Side-chain recognition between a minibinder and a bacterial SDR family oxidoreductase

Target oxidoreductase: MQFSDKNILVIGASSGIGLATATLLTGLGANLFTASRHRSPELAALNTTYFDYDATQETGATFDALPDVLHGVVYCPGSIKLRPFERIPVADFAADFDLNVLGAVRVLQAVMKRLKKAKGTASVVLFSTVAADTGMSFHASIATAKAAVEGLTRALAAEYAASGVRVNCIAPSLTNTPLAAALLNSPEKVEAGGKRHPLQRIGQPEDLAYTASFLLSDHSSFVTGQVLAVDGGMGKLK

Starting minibinder: SEEELGRLSEEEEDKLYTDMYFYLTLMKDKGEIDDAGEASIVDKTLDAQDERPSSKRIFSDNTEAMVEFFYNV

Predicted starting complex, target first:
Amino acid sequence: MQFSDKNILVIGASSGIGLATATLLTGLGANLFTASRHRSPELAALNTTYFDYDATQETGATFDALPDVLHGVVYCPGSIKLRPFERIPVADFAADFDLNVLGAVRVLQAVMKRLKKAKGTASVVLFSTVAADTGMSFHASIATAKAAVEGLTRALAAEYAASGVRVNCIAPSLTNTPLAAALLNSPEKVEAGGKRHPLQRIGQPEDLAYTASFLLSDHSSFVTGQVLAVDGGMGKLK
Amino acid sequence: SEEELGRLSEEEEDKLYTDMYFYLTLMKDKGEIDDAGEASIVDKTLDAQDERPSSKRIFSDNTEAMVEFFYNV
């Protein structure tokens, strides 16, 4: 799988799945553009074009320096606050929706013309969660937002298919990232998390990065409008 | 103020509920409680919080303290 001459934008590339995806795509020859609130040391070590951007804000002129043609966008920002439904402030529902859904909308609205110029080779990758389709206690806010991302995926895939833009979504389970640190901050938690998966381990950022790279590549040219579970079997087995 | 001194920080609340989710899930995985048992523990915890919402101690970061809290409620 090669990304030579592909212009790929990764939002949230400073850590976790975004960093693993950026690292893999750079190694596959992509012209990588990254946006995040901070440029982590790991991201700075990659040879990328960096944009300072907070996904909760309007894009403004942020992306004006992008090339006229983009071949891919990956939107990785996300949030996890687990609480009983009765204890989730209504404002936290709005904050999760703003970051997880409207952040993707703002970025995609700002760059859609560039994606359409890729002449049938453009691909968008969004992220949901296994919890959007399989009910889990304490997940009401994030599950609501991520289900909306899945709806957005299908709506944009339908609207832009004739323009040659594919839109797909990855639904991970528990993955070893800074976002999930509170669920993984002891060997006991890591072992227990692993045992809940049919494949007997938690996900690693690279597990999701490989799937994201496949969905960005021309090898998935007949795949659009899909929500692909990358969850070690958790959502459908057992 | 009294509200300031008795209120958990947002970070402390997030840690409490994340740990609560983890240990209830672990107890179900081990067969020590079922879904009804989880619901009962959640209800009792929320009721205790409503009766003494100012107690910082009730939201300990210590795993063993959380387990003891559930059994003492």
């Amino acid at each position: 799988m090669q990304f030579s001459d592909k212009n790929i934008l990764v939002i949230g590339a400073s850590s976790g799945i975004g960093l693993a995806t950026a690292t893999l795509l750079t190694g596959l020859g992509a012209n990588l553009f990254t946006a995040s609130r901070h440029r982590s040391p790991e991201l700075a070590a990659l040879n990328t074009t960096y944009f300072d951007y907070d996904a909760t804000q309007e894009t403004g002129a942020t992306f004006d320096a992008l090339p006229d043609v983009l071949h891919g966008v990956v939107y990785c920002p996300g949030s996890i606050k687990l609480r009983p439904f009765e204890r989730i402030p209504v404002a936290d529902f709005a904050a999760d929706f703003d970051l997880n859904v409207l952040g993707a909308v703002r970025v995609l609205q700002a760059v859609m013309k560039r994606l359409k110029k890729a002449k049938g080779t453009a691909s968008v990758v969004l992220f949901s969660t296994v919890a959007a389709d399989t009910g889990m206690s304490f997940h009401a806010s994030i599950a609501t937002a991520k289900a909306a991302v899945e709806g957005l995926t299908r709506a944009l895939a339908a609207e832009y298919a004739a323009s040659g833009v594919r839109v797909n979504c990855i639904a991970p389970s528990l993955t070893n990232t800074p976002l999930a640190a509170a669920l993984l901050n002891s060997p006991e938690k890591v072992e227990a998390g692993g045992k809940r998966h049919p494949l007997q381990r938690i996900g690693q950022p690279e597990d999701l990065a490989y799937t994201a790279s496949f969905l960005l590549s021309d090898h998935s040219s007949f795949v659009t409008g899909q929500v692909l579970a990358v969850d070690g079997g958790m959502g459908k087995l057992k | 103020s009294e509200e300031e001194l008795g209120r958990l920080s947002e970070e402390e609340e997030d840690k409490l509920y994340t740990d609560m989710y983890f240990y209830l899930t672990l107890m179900k995985d081990k067969g020590e409680i079922d879904d009804a048992g989880e619901a009962s523990i959640v209800d009792k915890t929320l009721d205790a919080q409503d009766e003494r919402p100012s107690s910082k101690r009730i939201f300990s970061d210590n795993t063993e303290a959380m387990v003891e809290f559930f059994y003492n409620v």

The site combines target loops, carrying K81 to P84 and M136 to H139, with helical residues E86, R87, A182, L183, E188, K189, A192 and R196. It offers several positive charges around nonpolar groups such as L82, P84 and F138. The binder meets it with its second and third helices. Residues cited from 81 upward belong to the target, and lower numbers belong to the binder.

All structures and binding effects described here are computational predictions, with no experimental measurements behind them. Each trial mutates the current lead, initially the starting minibinder, and is compared with it.

Trial 1. T25W/L46F is computed to be unfavorable. In the current lead, T25 on the second helix rests against R196, while L46 on the third lies against P84, E86 and R87 and has a backbone hydrogen bond with R87. The variant cannot be placed reliably on the target, so its new contacts are unknown. Both mutations put a large, rigid ring where a smaller side chain already reaches the surface, which suggests crowding at one or both positions.

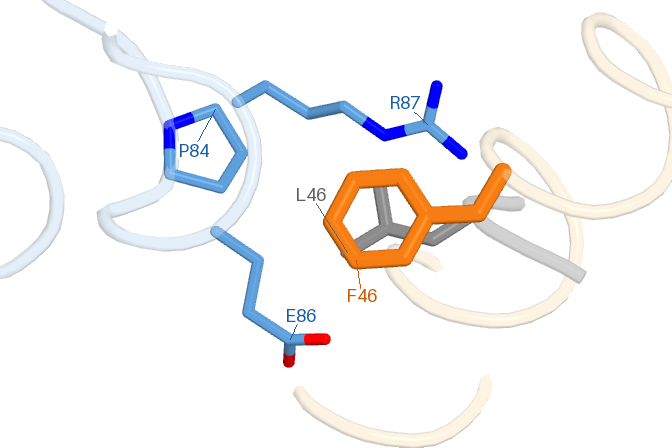
L46F beside target P84, E86 and R87, with the old side chain in gray, the new one in orange and target residues in blue. Each close-up shows one of several predicted models, with close polar atoms joined by dashes; the text follows the consensus of the predictions, so the two can differ.

Trial 2. S9D/D14N/Q49M leaves predicted binding about the same, and the current lead stays. Loop position 9 makes no lasting contact as either residue. On the second helix, D14 lies against K81 and forms salt bridges with K81 and R83, whereas neutral N14 has only a hydrogen bond to R83. On the third helix, M49 replaces the hydrogen bond from Q49 to R87 with a glancing contact, and L46 moves off E86. These lost interactions may be dispensable, although offsetting effects are possible.

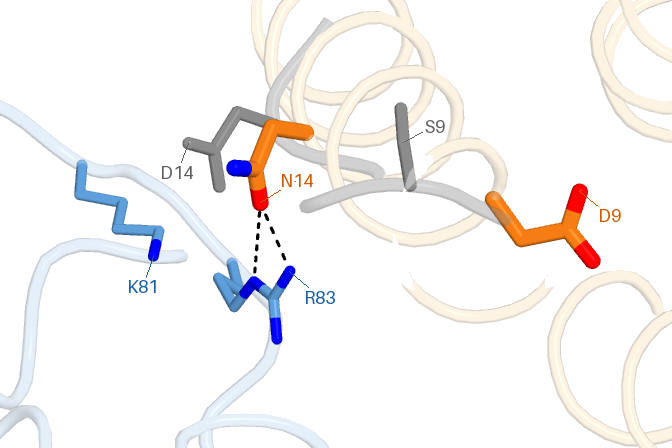
D14N and S9D, shown with target K81 and R83.

Trial 3. For S9D/D14N/K30Q, the model finds essentially no change, and nothing is carried forward. Position 9 and second-helix position 30 have no consistent contact with the target before or after mutation. N14 again gives up the salt bridges and hydrogen-bonds to R83, this time remaining against K81. An amide of nearly the same shape thus appears to be an adequate substitute for this carboxylate.

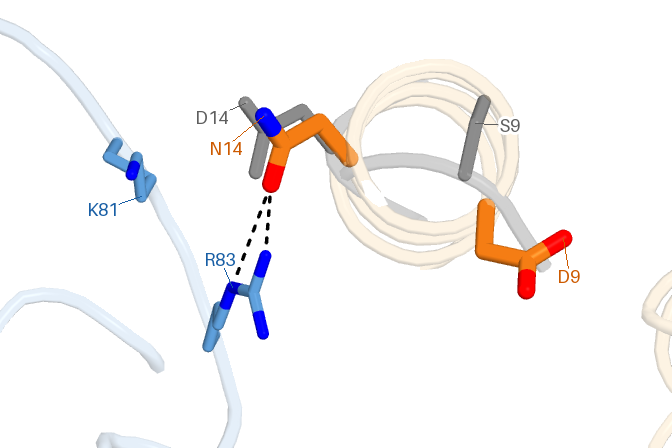
Target K81 and R83 in a close-up of D14N and S9D.

Trial 4. The K15N/Y17H variant is less likely to bind, by the model. Both positions are on the second helix. K15 has no regular partner on the target, and N15 only grazes A182. Y17 spreads across R83, P84 and R87, but H17 reaches just R83 and P84. A tyrosine ring suits both a proline ring and the flat faces of arginines, so the smaller, more polar imidazole may cover this patch less well. A contribution from K15N cannot be excluded.

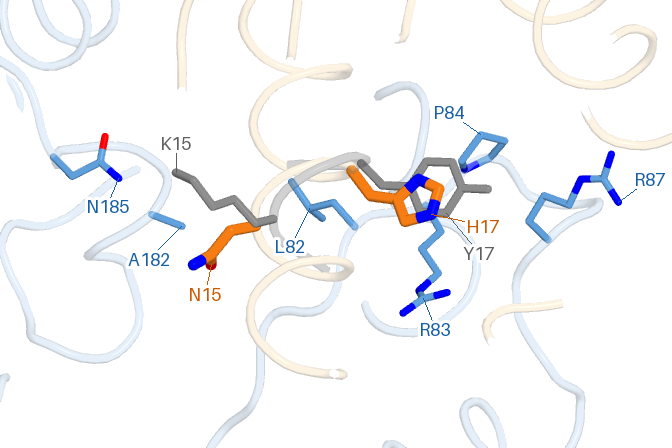
Y17H and K15N, with target residues including R83, P84, R87 and A182.

Trial 5. L24F/E38V is computed to be unfavorable. L24 on the second helix brushes F138, and E38 on the third brushes S137. No dependable bound arrangement emerges for the variant, and such faint starting contacts do not explain why. Phenylalanine may need more room than is available, or valine may weaken the helix, since its branched side chain suits helices less well than glutamate does.

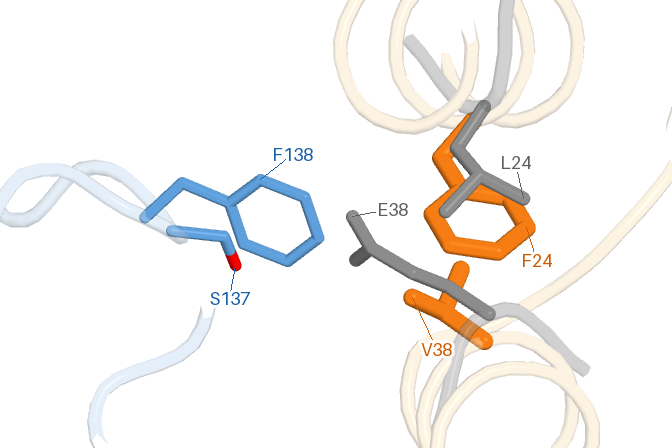
L24F and E38V near target S137 and F138.

Trial 6. By the model, D14Q/D29W/L46Q is far less likely to bind. The mutations remove the carboxylate that pairs with K81 and R83, the second-helix D29 that lies against R196 and forms a salt bridge with it, and the leucine beside P84, E86 and R87. The variant's position on the target is uncertain. Earlier trials tolerate a neutral residue at 14, so suspicion falls more on losing the charge at 29 or the nonpolar surface at 46, though the extra length of Q14 may also matter.

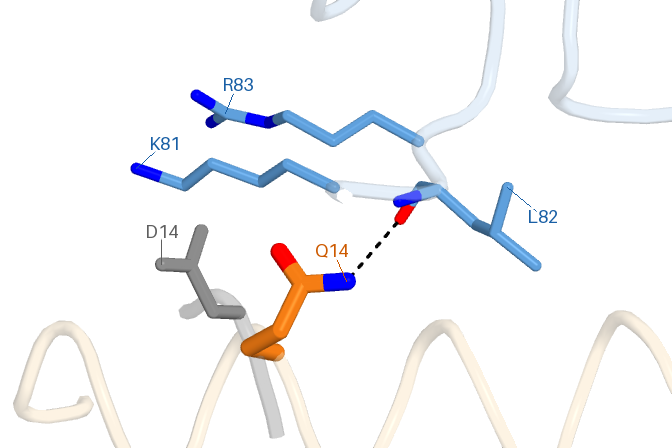
D14Q next to target K81, L82 and R83.

Trial 7. The computed effect of Y21N/L46Q is unfavorable. Y21, in the middle of the second helix, nestles among L82, S137, F138, H139 and L183, drawing together separate stretches of the target. L46 covers P84 and its neighbors. With polar amides at both positions, the model settles on no clear binding geometry. The likely cost is lost nonpolar burial, but it cannot be divided between the mutations.

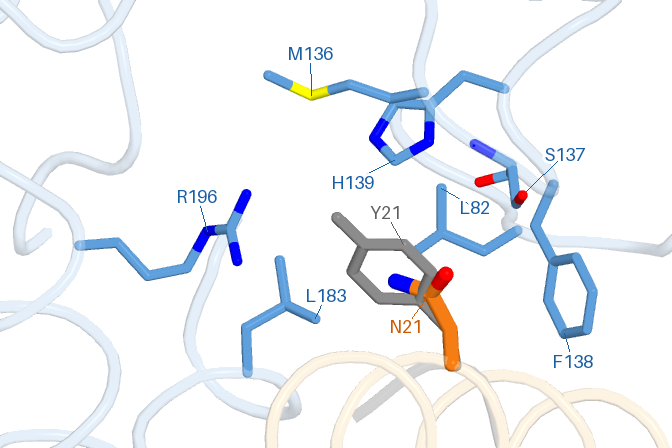
Y21N among target residues including L82, S137, F138, H139 and L183.

Trial 8. E13Q/Y21E/D50Q is computed to be strongly unfavorable. In the current lead, E13 on the second helix forms a salt bridge with R83, and D50 on the third forms one with R87. Both acids become neutral, while the Y21 ring becomes a carboxylate, and no trustworthy complex is obtained. Burying a charge beside L82 and F138 would be costly, and weaker attraction to the arginines could add to the penalty.

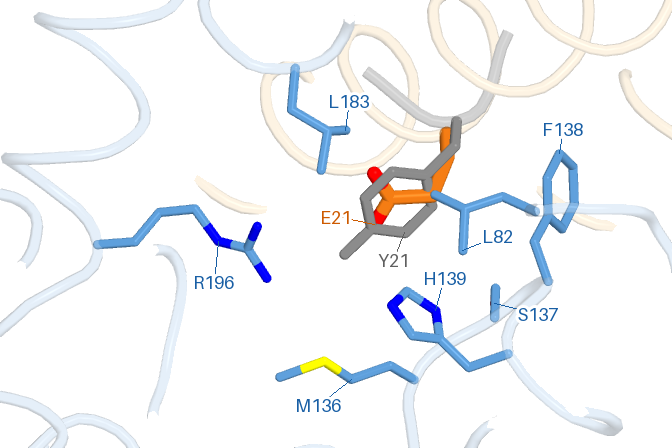
Y21E with the surrounding target residues, among them L82, F138, H139 and L183.

Trial 9. Y17R/E38R makes the design much less likely to bind, by the model. Y17 lies over R83, P84 and R87, and E38 sits at the fringe of S137. The variant has no well-defined placement from which to read contacts. Electrostatic repulsion is a reasonable explanation, because the mutations add positive charge toward an already basic site, with position 17 directly facing arginines.

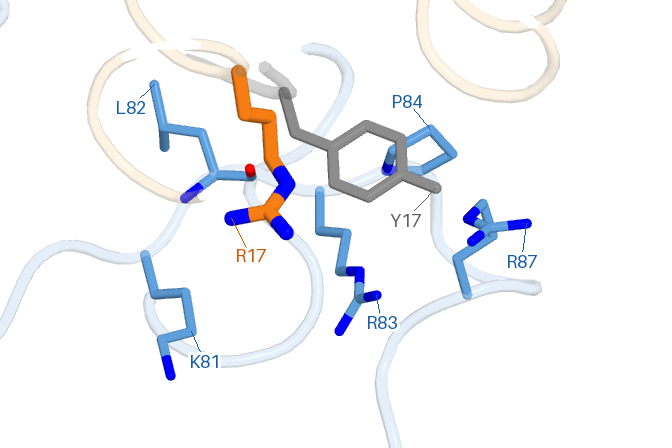
Y17R facing target residues including R83, P84 and R87.

Trial 10. D14N/K30Q/T63P is computed to be favorable, and the variant becomes the current lead. N14 exchanges the aspartate's contacts with K81 and R83 for a hydrogen bond to R83. Neither position 30 nor position 63, on the fifth helix, engages the target before or after. Elsewhere, E13 settles against R83 and L24 against F138. Trial 3 has the same D14N/K30Q pair without a gain, so the difference may come from adding T63P or from keeping S9. Proline restricts the backbone and could shift the fold, but the contacts do not establish this.

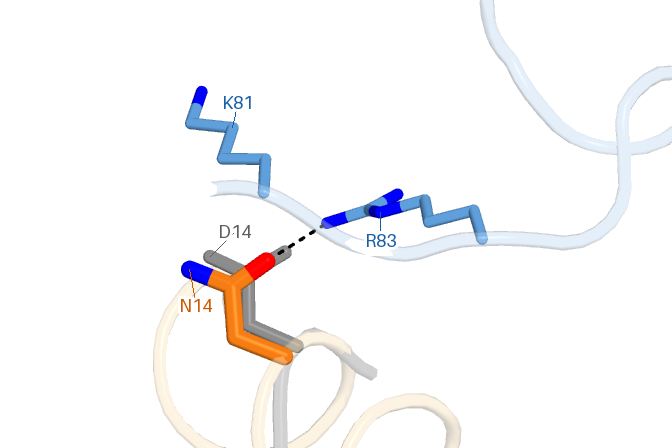
D14N alongside target K81 and R83.

Trial 11. The model rates E10D/Y17S as strongly unfavorable. On the second helix, D10 keeps the salt bridge that E10 makes with K81 and adds a salt bridge and a backbone hydrogen bond with R83, though it lies near the like charge of D92. S17 touches only R83, leaving the P84 contact of the tyrosine unfilled. The close fit of E13 with R83 and of L24 with F138 is lost, and binder E64 approaches the acidic E188. The added polar interactions apparently cannot compensate for these changes.

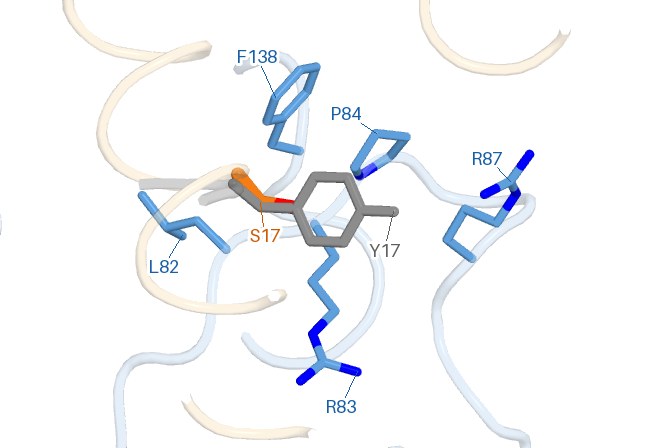
Y17S with target residues including R83, P84 and R87.

Trial 12. Y21H/D29Q is less likely to bind, by the model. Y21 contacts L82, S137, F138 and H139 in the current lead. H21 stays against L82 and F138 and hydrogen-bonds to the S137 backbone, but loses H139. Q29 still lies along R196, with a hydrogen bond to the A192 backbone in place of the salt bridge. The new hydrogen bonds seem to be a poor exchange for the larger ring, the charge pair, or both.

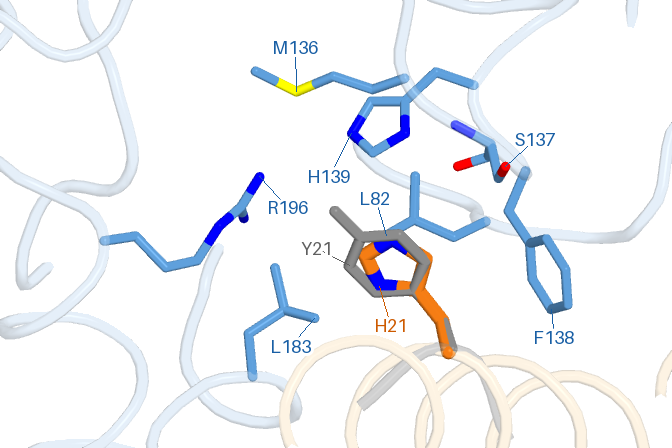
Y21H amid target residues including L82, S137, F138 and H139.

Trial 13. E10L/L46Y is computed to be highly unfavorable. Leucine at 10 cannot form the salt bridge that E10 makes with K81, and tyrosine at 46 brings a bulky ring to where leucine fits against P84, E86 and R87. The model cannot locate the variant on the target with confidence. Together with the phenylalanine and glutamine trials, this suggests that position 46 needs both moderate size and nonpolar character, although it is never mutated alone.

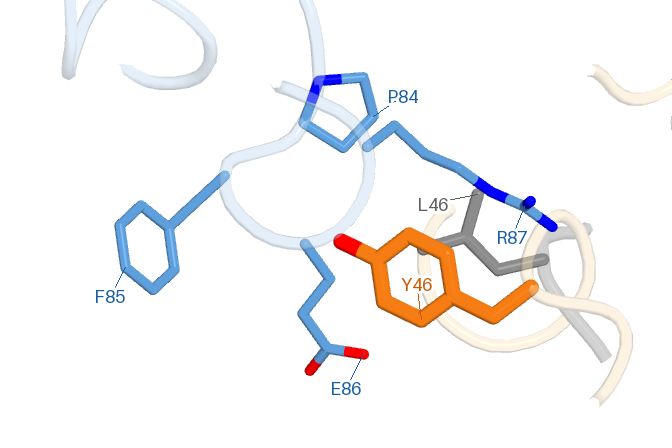
L46Y beside target P84, F85, E86 and R87.

Trial 14. With Q49M/S55L, the design is more likely to bind, by the model, and takes over as the current lead. Q49 hydrogen-bonds to R87, whereas M49 makes no persistent target contact. Position 55, on the fourth helix, is uninvolved as either serine or leucine. E13, L24 and L46 also lose close contact with R83, F138 and E86, respectively, so the interface does not explain the gain. Methionine and leucine both suit helices and may stabilize the binder itself, but neither mutation is isolated.

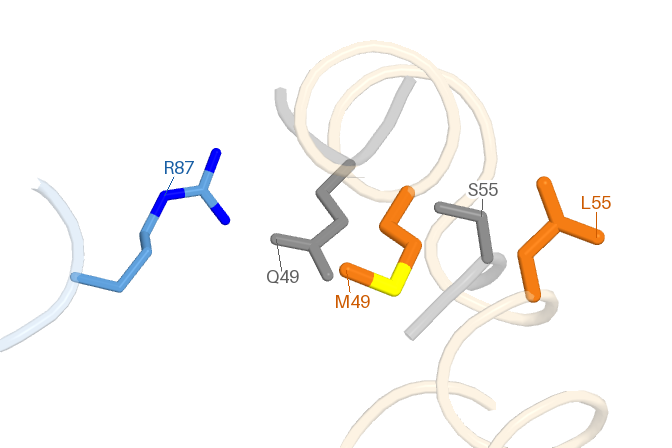
Q49M and S55L, shown with target R87.

Trial 15. Y17Q/T25W/E38H is computed to be very unfavorable. Y17 now lies against R83 and P84, and Q17 retains only R83. H38 merely skims S137 and F138, where E38 has a hydrogen bond to S137. W25 contacts R196 as T25 does, but D29 loses both its contact and its salt bridge with that arginine, and the salt bridge from E13 to R83 also disappears. The tryptophan may displace D29 from R196, compounding the loss at P84.

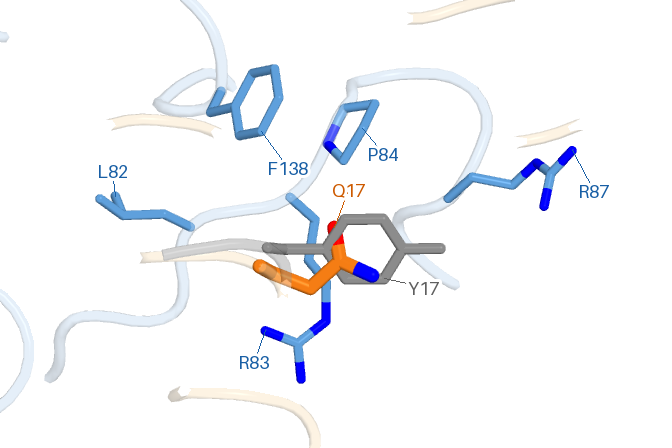
Y17Q near target residues including R83, P84 and R87.

Trial 16. Y17E/M20I/D50T is far less likely to bind, by the model. E17 gains a salt bridge with R83 but leaves P84, and E13 loses its own bridge to R83, so one acid may simply replace another. On the second helix, I20 preserves the contact of M20 with F138. T50 no longer engages R87, the salt-bridge partner of D50, and F22 draws away from E188. Matching the charge of R83 seems insufficient when the tyrosine ring and the acid at 50 are both gone.

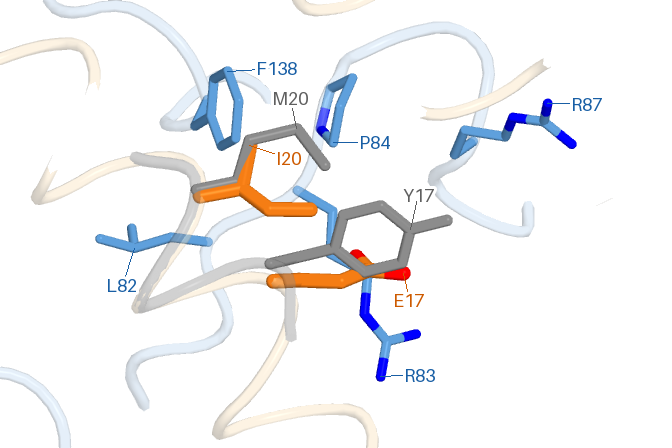
Y17E and M20I, with target residues including R83, P84 and F138.

The best design overall is the lead from trial 14, carrying D14N/K30Q/Q49M/S55L/T63P. It has a confidently predicted interface and, by the model, is far more likely to bind than the starting minibinder.

Final minibinder: SEEELGRLSEEEENKLYTDMYFYLTLMKDQGEIDDAGEASIVDKTLDAMDERPSLKRIFSDNPEAMVEFFYNV

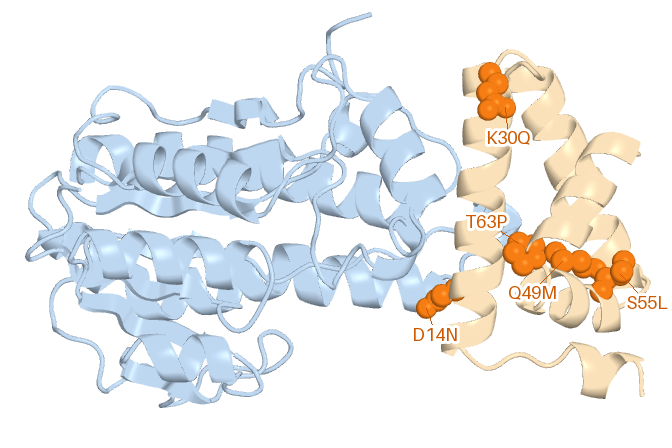
The final complex, with the target in pale blue, the binder in pale orange and the side chains that differ from the start as orange spheres.

The predictions favor an aromatic and nonpolar center for this interface. Y17 covers R83 and P84, while Y21 fits among L82, S137, F138, H139 and L183 and hydrogen-bonds to R196. L46 supplies a medium-sized aliphatic side chain against P84 and R87. Every variant that replaces one of these residues is computed to be unfavorable, though always in combination with other mutations. Further contact comes from T18 at A182 and L183, M20 at F138, F22 at E188, K189 and A192, and V42 at P84 and F138.

Around this center, the favored design pairs acids with the target's basic residues: E10 with K81, E13 with R83, D19 with K189, D29 with R196 and D50 with R87. Y23 hydrogen-bonds to E188, and E38 to S137. Not every polar interaction appears necessary, since position 14 accepts asparagine and position 49 can give up its hydrogen bond. The gains come with changes outside the interface, which may act through the binder's fold.

The predictions argue against smaller, more polar or charged replacements for Y17 and Y21, bulky rings at 25 or 46, and glutamine at 46. They also discourage removing the acids that face R87 and R196 or adding positive charge toward the target's arginines.